The target was a Roadblock/LC7 domain-containing protein from Deinococcus.

Target sequence: MVAAPPTPDRVRQQAQMFVAGLSVLPGVTAACAFDPQGEPLTTPDLLSAQVGTYLKFLLTAAQTLAPHLRTGLPLKAAQLEFQDRVLVVCPFEGGFAAVLVRDTPGASSVKAWMRSRMG

Starting antibody Fv, with each chain numbered sequentially: VH: QVQLVESGGGLVKPGGSLRLSCAASGFTFSASNMTWIRQAPGQGLEWVSYISFDSGIIYYADSVKGRFTISRDNAKNSLFLQMNSLRVEDTAVYYCARAATISTMTVWGQGTTVTVSS VL: DIQMTQSPSSLSASVGDRVTITCRASQSTSYDVNWYQQKPGKAPKLLIYADKSLYSGVPSRFSGSGSGTDFTLTISSLQPEDFATYYCQQRDDSGTYTFGQGTRLEIK

Predicted complex (target, then binder):
């Protein structure tokens, strides 16, 4: 039996719960969730709404790349390491979470936390 | 409009109790981590307590542990602070605030005044 | 517990001045430093989070810097609305939140 796709309200609620839980993790400096078009699903408290637009492009490119690498979808996570911060992007059904953290141990905690919530 | 409104402050004698409330509107309260911060007259800010969106993580300042209890009712968009065994040094304006991360408070209420005096 | 010590405790300055307020933590932690502004009779407002990041709607004349135990809030050209009390804040590894004692910025 194929599961029905989640409703827009359920996706928004799940995104809000993801961001609230991620925001409790040590080292998280900002978190927001976006729909597949890069529009905010949560209040962009500490991240600009434009982040979703740029990350939509990044995720689209990564997913287009997957068949050329003969690897499966969906993308589990992306990690961008900047000089003084790390950005973690975690796709989920109906959108993606963007989480800014202080360092790579923090980034690993974010990915583990999201994995445990997605099953 | 994003808003936090505190209530329940007043005058109470030492040893008494008060229950503060914070009503939230304009955002999804059930997905928001919350704090209480206080400010004694003429003094700086002092953190009091923190509660996660699901009440699974709760912290208290040492000065209030065992006397104050933070709670929330997500169905009513409300945060509470039960204050027992009140002391003169608990006299302050009490603010509720939304914590965007465990470290950072982004939205603050206007405060409610608690005066503990004989 | 972490102690946060601000310097100076008060400061007189004129519109147009460059102002620097410092905050020293008693020890380093894994957490960022935030800065808040409070005007008399009003609730605090977030200015700077994550040591140096400007909160939405905060004018670009405000900036934050620092690392480790030493942090600085700078106002590059004071405006009349900037006369207020400023607080730094940090969370320590035990779960305690600590504010600096405040810096009152007054008209000269």
């Amino acid at each position: 039996m194929v599961a029905a796709p989640p409703t827009p309200d359920r996706v928004r609620q799940q995104a809000q719960m993801f961001v609230a839980g991620l925001s409790v993790l040590p080292g998280v400096t900002a978190a927001c969730a976006f729909d597949p078009q890069g529009e905010p699903l949560t209040t962009p408290d500490l991240l600009s709404a434009q982040v979703g637009t740029y990350l939509k492009f990044l995720l689209t490119a990564a997913q287009t790349l997957a068949p050329h690498l003969r690897t499966g979808l969906p993308l589990k996570a992306a990690q961008l390491e900047f000089q003084d911060r790390v950005l973690v992007v975690c796709p989920f059904e109906g959108g993606f979470a963007a989480v800014l953290v202080r360092d790579t141990p923090g980034a690993s905690s974010v990915k583990a936390w999201m994995r445990s919530r997605m099953g | 409009q994003v808003q936090l409104v505190e209530s329940g402050g007043g005058l109470v004698k030492p040893g008494g109790s008060l229950r503060l409330s914070c009503a939230a509107s304009g955002f999804t309260f059930s997905a928001s981590n919350m704090t209480w911060i206080r400010q004694a007259p003429g003094q700086g800010l002092e953190w009091v307590s923190y509660i996660s969106f699901d009440s699974g993580i709760i912290y208290y300042a040492d000065s209030v542990k065992g006397r104050f209890t933070i709670s929330r009712d997500n169905a009513k968009n409300s945060l509470f602070l039960q204050m027992n065994s009140l002391r003169v040094e608990d006299t302050a304006v009490y603010y509720c605030a939304r914590a965007a991360t465990i470290s950072t408070m982004t939205v603050w209420g206007q405060g409610t005044t608690v005066t503990v005096s004989s | 517990d972490i102690q946060m010590t601000q310097s100076p405790s008060s400061l007189s300055a004129s519109v147009g001045d460059r102002v620097t307020i410092t905050c020293r933590a008693s020890q380093s932690t894994s957490y960022d430093v935030n800065w808040y502004q409070q005007k008399p009779g009003k609730a605090p407002k977030l200015l700077i989070y994550a040591d140096k990041s400007l909160y939405s709607g905060v004018p670009s004349r405000f900036s934050g810097s620092g690392s480790g135990t030493d942090f600085t809030l700078t106002i590059s050209s004071l405006q009349p609305e900037d006369f207020a009390t400023y607080y730094c804040q940090q969370r320590d590894d035990s779960g305690t939140y600590t504010f600096g004692q405040g810096t009152r910025l007054e008209i000269k």

All structures and binding outcomes here were computed, and none was measured.

## Variant 1

Swapping heavy-chain arginine 98 to lysine and light-chain tyrosine 49 to phenylalanine brought no predicted gain or loss, so the starting design remained the parent. In CDR-H3, lysine kept the positive charge and the salt bridge to target Asp45. In the light-chain framework, phenylalanine gave up a hydrogen bond to the backbone of target Leu46 but packed against both Leu46 and Thr29.

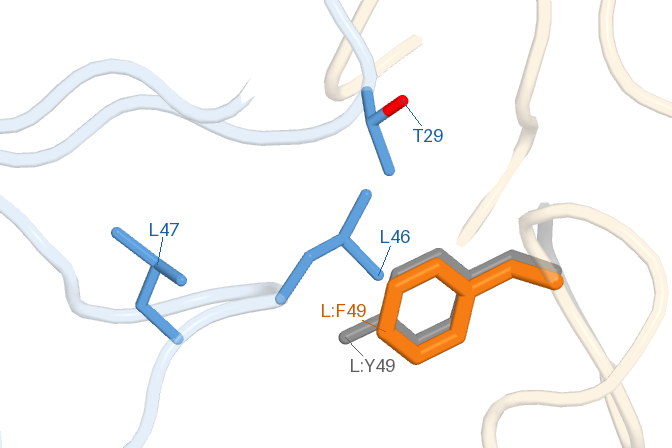
Light-chain tyrosine 49 to phenylalanine near target Thr29 and Leu46, with the old side chain gray, the new one orange and the target blue. Each close-up shows one of several predicted models, with close polar atoms joined by dashes; the text counts only contacts that most of the models share.

## Variant 2

Heavy-chain threonine 101 to isoleucine, with light-chain tyrosine 49 to arginine, appeared to compromise predicted binding. The pose shifted, and this CDR-H3 position traded target Val28 and Thr29 for Ser23, Ala30 and Ala31. The new arginine paired with target Asp45 while heavy-chain Arg98 lost that partner, so one salt bridge merely replaced another.

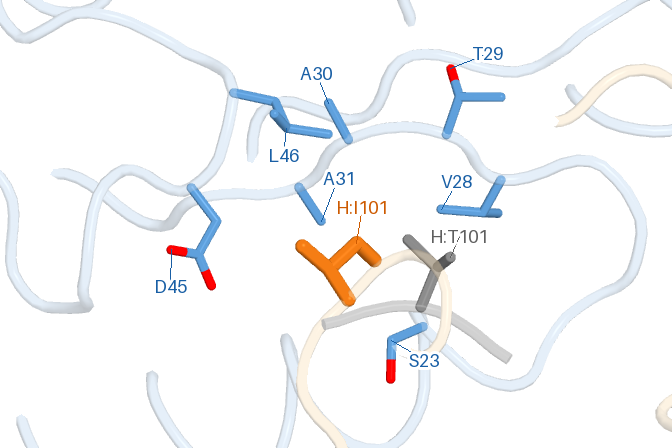
Heavy-chain threonine 101 to isoleucine among target Ser23, Val28, Thr29, Ala30 and Ala31.

## Variant 3

Modelled binding after heavy-chain phenylalanine 53 to serine and light-chain tyrosine 49 to methionine was weaker. The CDR-H2 ring had covered Met17, Ala20 and Gly21 on a target helix, a greasy patch that small, polar serine only grazed. Methionine still lay against target Leu46 but could not make tyrosine's hydrogen bond.

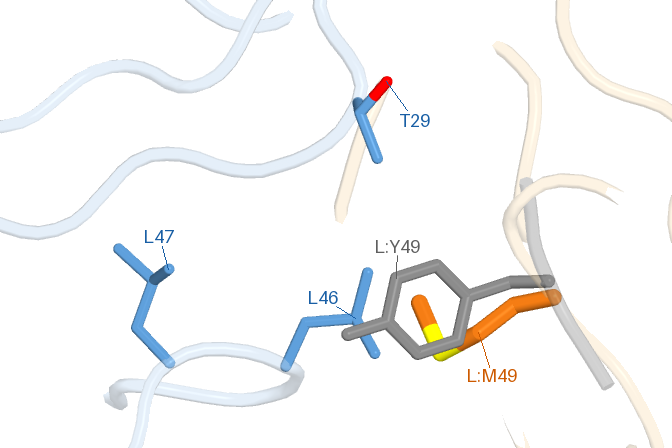
Light-chain tyrosine 49 to methionine beside target Thr29 and Leu46.

## Variant 4

The variant with heavy-chain asparagine 33 to histidine and light-chain valine 33 to leucine was a keeper, predicted to bind better, and became the parent. In CDR-H1, histidine preserved the hydrogen bond to the backbone of target Ala20, added one to Ser23, and packed against Ala20 and Val24. A compact polar ring can do both jobs, which probably outweighed the few contacts lost elsewhere. Light-chain position 33 had no lasting target contact either way, though an indirect contribution remained possible.

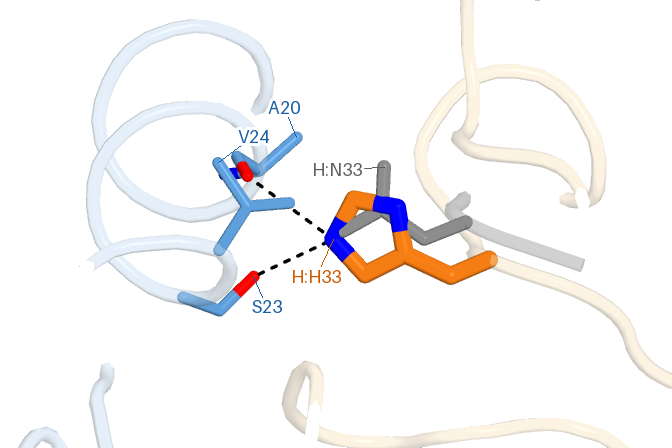
Heavy-chain asparagine 33 to histidine against target Ala20, Ser23 and Val24.

## Variant 5

In the predictions, light-chain tyrosine 31 to phenylalanine and aspartate 32 to phenylalanine appeared to hurt binding. Both sat in CDR-L1. Position 31 moved from target Pro26 to Thr29, while position 32 exchanged its salt bridge to target Arg102 for packing on Leu46 and Leu100. The new hydrophobic contacts may have been poor compensation for the charge pair.

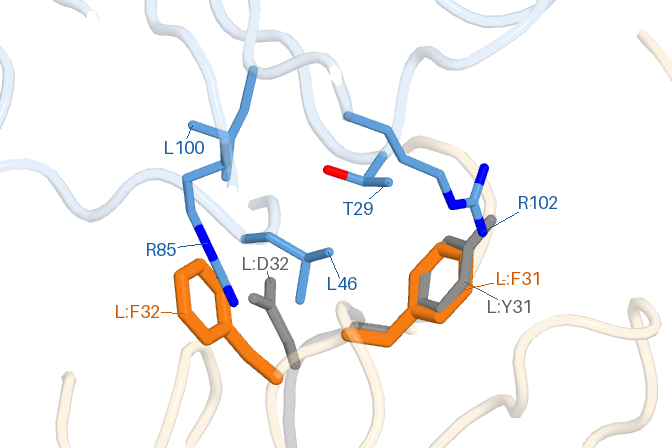
Light-chain tyrosine 31 and aspartate 32, each to phenylalanine, near target Thr29, Leu46, Leu100 and Arg102, with the old binder laid onto the new pose.

## Variant 6

Expected binding after heavy-chain phenylalanine 53 to aspartate and light-chain aspartate 32 to glutamine was far weaker. The complex could not be modelled reliably, so the new contacts were unknown. Plausibly, one swap brought a charge to the nonpolar patch at target Met17 and Ala20, while the other removed the charge that had complemented Arg102.

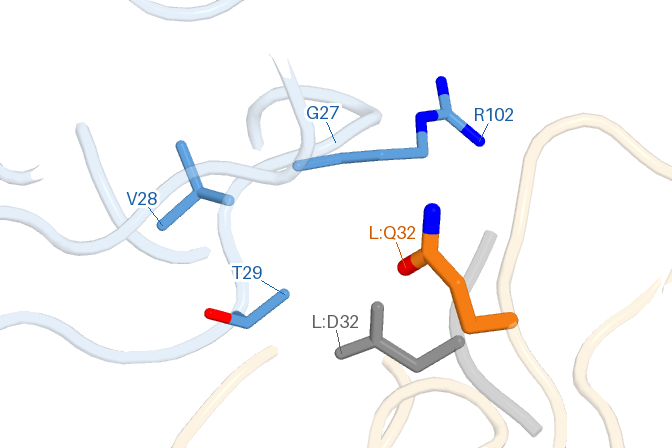
Light-chain aspartate 32 to glutamine near target Thr29 and Arg102.

## Variant 7

The variant with heavy-chain phenylalanine 53 to tryptophan and light-chain tyrosine 49 to serine came out about even in predicted binding and was set aside. Tryptophan covered target Met17 and Ala20 as phenylalanine had. Serine hardly reached target Leu46, which suggested that a ring at light-chain 49 was not essential, unless tryptophan masked the loss.

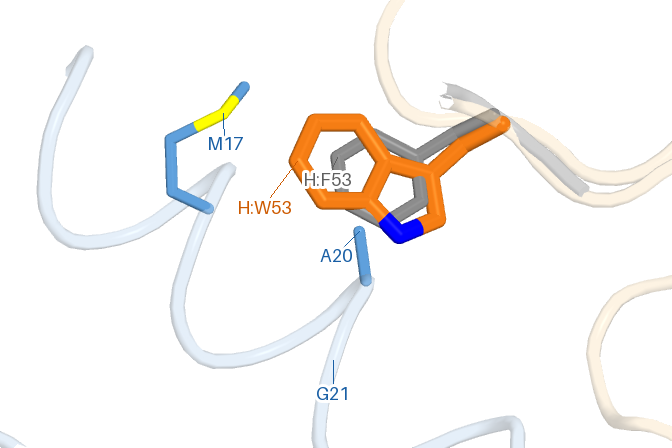
Heavy-chain phenylalanine 53 to tryptophan over target Met17, Ala20 and Gly21.

## Variant 8

Heavy-chain threonine 101 to arginine, with light-chain tyrosine 31 to valine, appeared to damage computed binding severely. No dependable pose emerged. Threonine had rested against target Thr29, where a long, charged side chain may not have fitted, and valine removed the ring that had lain on target Pro26.

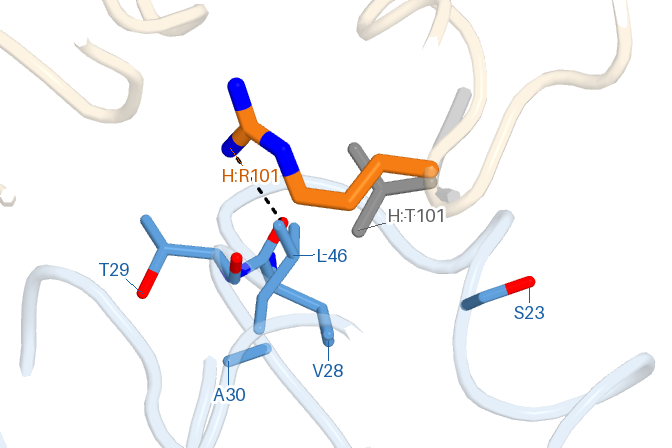
Heavy-chain threonine 101 to arginine near target Ser23, Thr29 and Leu46.

## Variant 9

Predicted binding after light-chain tyrosine 49 to phenylalanine and aspartate 51 to glutamate was stronger, making this the new parent. Phenylalanine again packed on target Thr29 and Leu46. In CDR-L2, glutamate kept the salt bridge to target Arg102, and nearby light-chain Asp32 gained a hydrogen bond to target Thr29. The same phenylalanine had been part of a neutral pair earlier, hinting that glutamate's extra reach helped, but neither swap was tested alone.

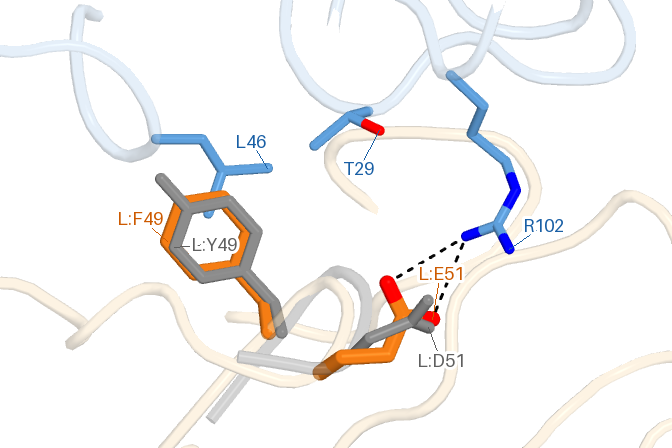
Light-chain tyrosine 49 to phenylalanine and aspartate 51 to glutamate with target Thr29, Leu46 and Arg102.

## Variant 10

The variant with heavy-chain histidine 33 to tyrosine and light-chain phenylalanine 49 to glutamate was dropped, with far worse predicted binding. Its placement on the target was uncertain. Tyrosine may have been too long for histidine's niche by target Ala20, Ser23 and Val24, while glutamate put a negative charge where a ring had met target Leu46, next to the acidic Asp45.

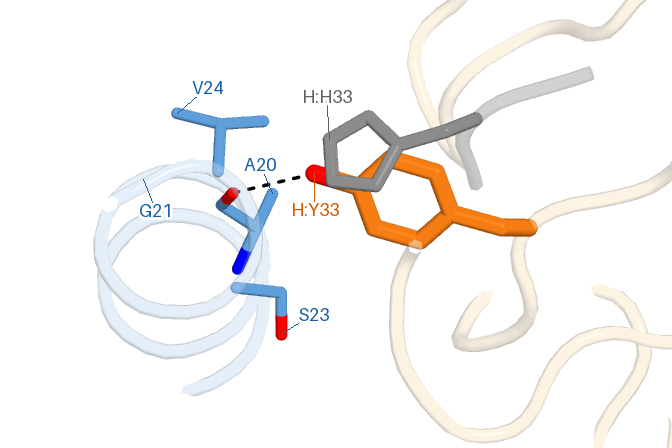
Heavy-chain histidine 33 to tyrosine beside target Ala20, Ser23 and Val24.

## Variant 11

By the calculations, heavy-chain threonine 28 to alanine and isoleucine 57 to threonine appeared neutral, and the parent stayed. In CDR-H1, alanine still touched target Gln16 but lost the hydrogen bond to it. In CDR-H2, threonine let go of target Val24. Either those contacts mattered little, or new packing between heavy-chain Thr106 and target Asp45 offset them.

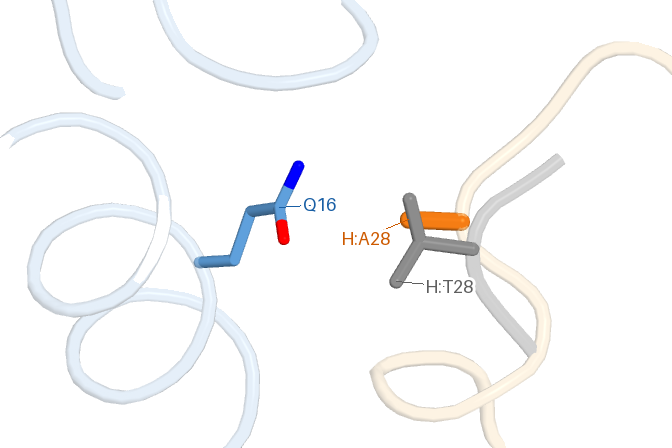
Heavy-chain threonine 28 to alanine next to target Gln16.

## Variant 12

Modelled binding after heavy-chain isoleucine 57 to leucine and light-chain serine 53 to tyrosine was stronger, and both swaps were carried forward. Leucine kept the contact with target Val24. In CDR-L2, tyrosine replaced serine's hydrogen bond to target Arg85 with packing against it, and light-chain Asp32 picked up a salt bridge to the same arginine. Aromatic rings pair well with arginine's flat, charged end, so tyrosine was the likelier contributor.

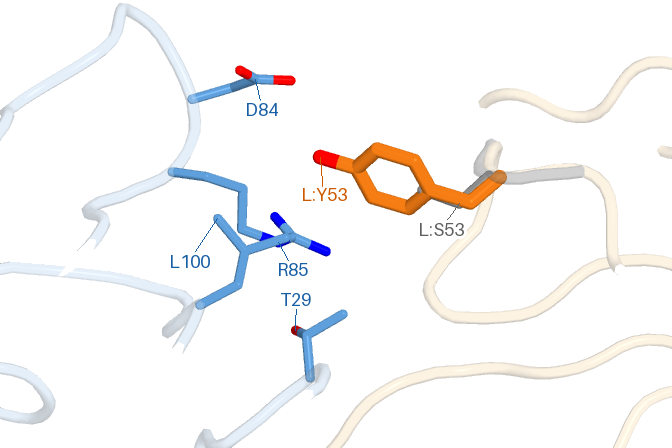
Light-chain serine 53 to tyrosine near target Asp84, Arg85 and Leu100.

## Variant 13

The variant with light-chain alanine 50 to glutamate and lysine 52 to tyrosine was predicted to bind far worse and was discarded. It yielded no trustworthy pose. Alanine had sat against target Thr29 with its backbone hydrogen-bonded to Arg85, probably leaving little room for more. Tyrosine could not replace lysine's salt bridge to target Asp84.

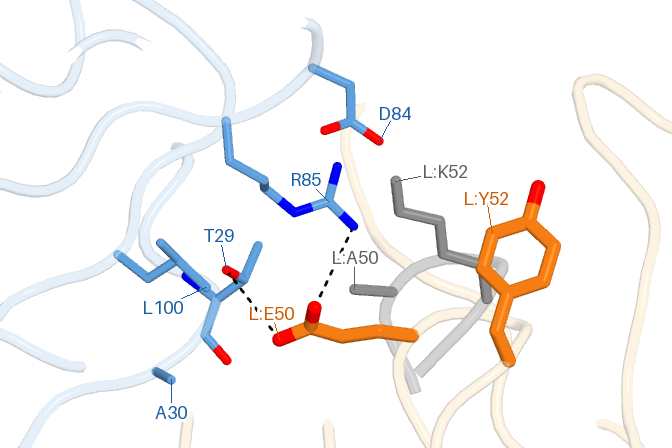
Light-chain alanine 50 to glutamate and lysine 52 to tyrosine near target Thr29, Asp84 and Arg85.

## Variant 14

Heavy-chain isoleucine 102 to valine, with light-chain glutamate 51 to aspartate, appeared to lower predicted affinity. In CDR-H3, valine retained both the backbone-to-backbone hydrogen bond with target Ser23 and the packing on Val24. The visible loss was at light-chain 51: in this parent, glutamate bridged target Arg85 and Arg102, whereas the shorter aspartate held only Arg85.

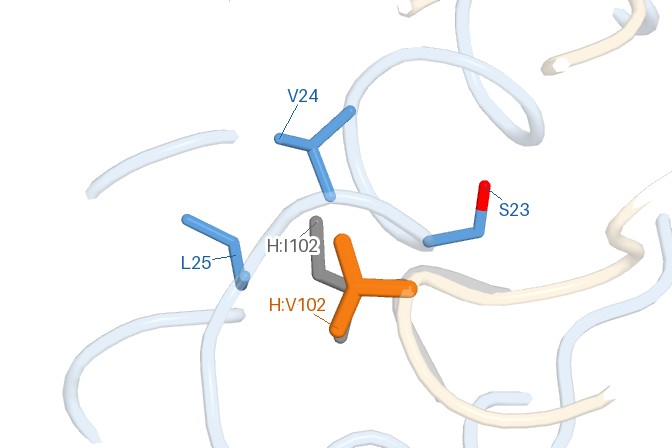
Heavy-chain isoleucine 102 to valine against target Ser23 and Val24.

## Variant 15

Computed binding after heavy-chain threonine 101 to phenylalanine and light-chain alanine 50 to glutamine was much weaker. Where threonine had touched only target Ser23, phenylalanine also reached Thr29, Ala30, Ala31, Asp45 and Leu46. Glutamine hydrogen-bonded to target Arg85 and the Thr29 backbone. However, heavy-chain Ile102 lost its backbone bond to target Ser23, and heavy-chain His33 and Thr106 lost packing. The added bulk probably pried established contacts apart.

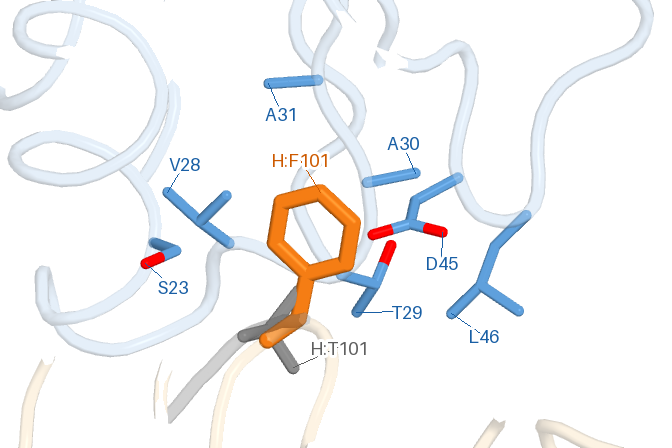
Heavy-chain threonine 101 to phenylalanine among target Ser23, Thr29, Ala30, Ala31, Asp45 and Leu46.

## Variant 16

The variant with light-chain phenylalanine 49 to valine and tyrosine 53 to glutamine was dropped, its predicted binding worse. Valine kept target Leu46 but not Thr29, and glutamine left Arg85 and only brushed Leu100. Light-chain Ser30 and Asp32 each lost a hydrogen bond too. Since a small residue had been tolerated at light-chain 49 before, the missing tyrosine may have mattered more.

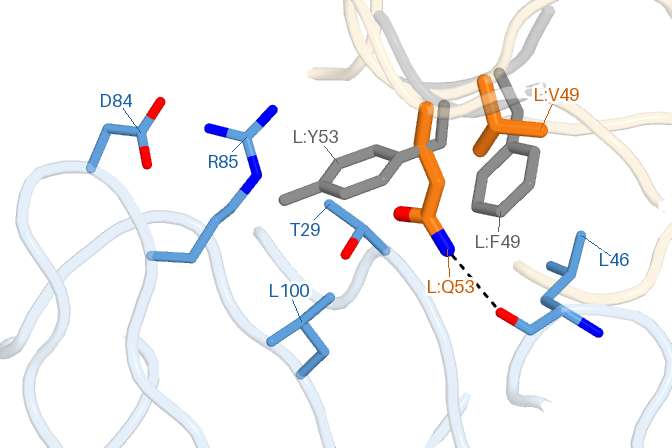
Light-chain phenylalanine 49 to valine and tyrosine 53 to glutamine near target Thr29, Leu46, Arg85 and Leu100.

## Variant 17

In the models, light-chain phenylalanine 49 to tyrosine and glutamate 51 to aspartate appeared to weaken binding. Tyrosine kept the packing on target Thr29 and Leu46 and restored the hydrogen bond to the Leu46 backbone. Aspartate again paired with target Arg85 but not Arg102, strengthening the case for the longer acid.

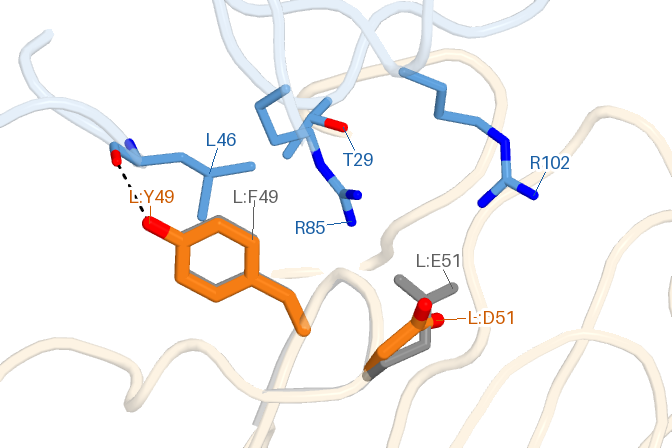
Light-chain phenylalanine 49 to tyrosine and glutamate 51 to aspartate with target Thr29, Leu46, Arg85 and Arg102.

## The best design

Variant 12 finished on top, with a confidently modelled interface and far better predicted binding than the start. It carried heavy-chain His33 and Leu57, and light-chain Leu33, Phe49, Glu51 and Tyr53.

Final sequences: VH: QVQLVESGGGLVKPGGSLRLSCAASGFTFSASHMTWIRQAPGQGLEWVSYISFDSGLIYYADSVKGRFTISRDNAKNSLFLQMNSLRVEDTAVYYCARAATISTMTVWGQGTTVTVSS VL: DIQMTQSPSSLSASVGDRVTITCRASQSTSYDLNWYQQKPGKAPKLLIFAEKYLYSGVPSRFSGSGSGTDFTLTISSLQPEDFATYYCQQRDDSGTYTFGQGTRLEIK

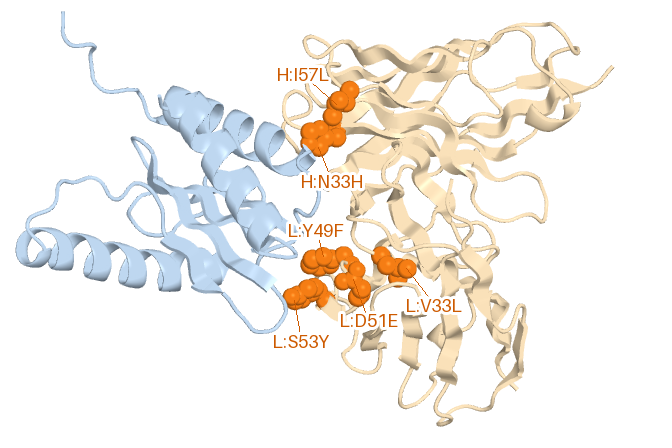
The final complex, with the target pale blue, the binder pale orange and side chains that differ from the start as orange spheres.

## What this target wanted

Every swap came in a pair, so these preferences are inferences. Along the target helix, the predictions favored histidine at heavy-chain 33 for hydrogen bonding and packing, an aromatic at heavy-chain 53 over Met17 and Ala20, and heavy-chain Ile102 holding Ser23 and Val24. Heavy-chain 28 and 57 looked more forgiving.

Around target Arg85 and Arg102, they favored light-chain Asp32, a glutamate at 51 long enough to reach both, and a tyrosine at 53 to pack on Arg85. Target Asp45 and Asp84 were matched by positive side chains at heavy-chain 98 and light-chain 52. Phenylalanine suited light-chain 49, against target Thr29 and Leu46, though a ring there did not seem indispensable.

The predictions argued against enlarging heavy-chain Thr101, heavy-chain His33 or light-chain Ala50, placing a charge at heavy-chain 53 or light-chain 49, and removing the acid at light-chain 32. New contacts were of little use when they displaced the ones already holding the interface together.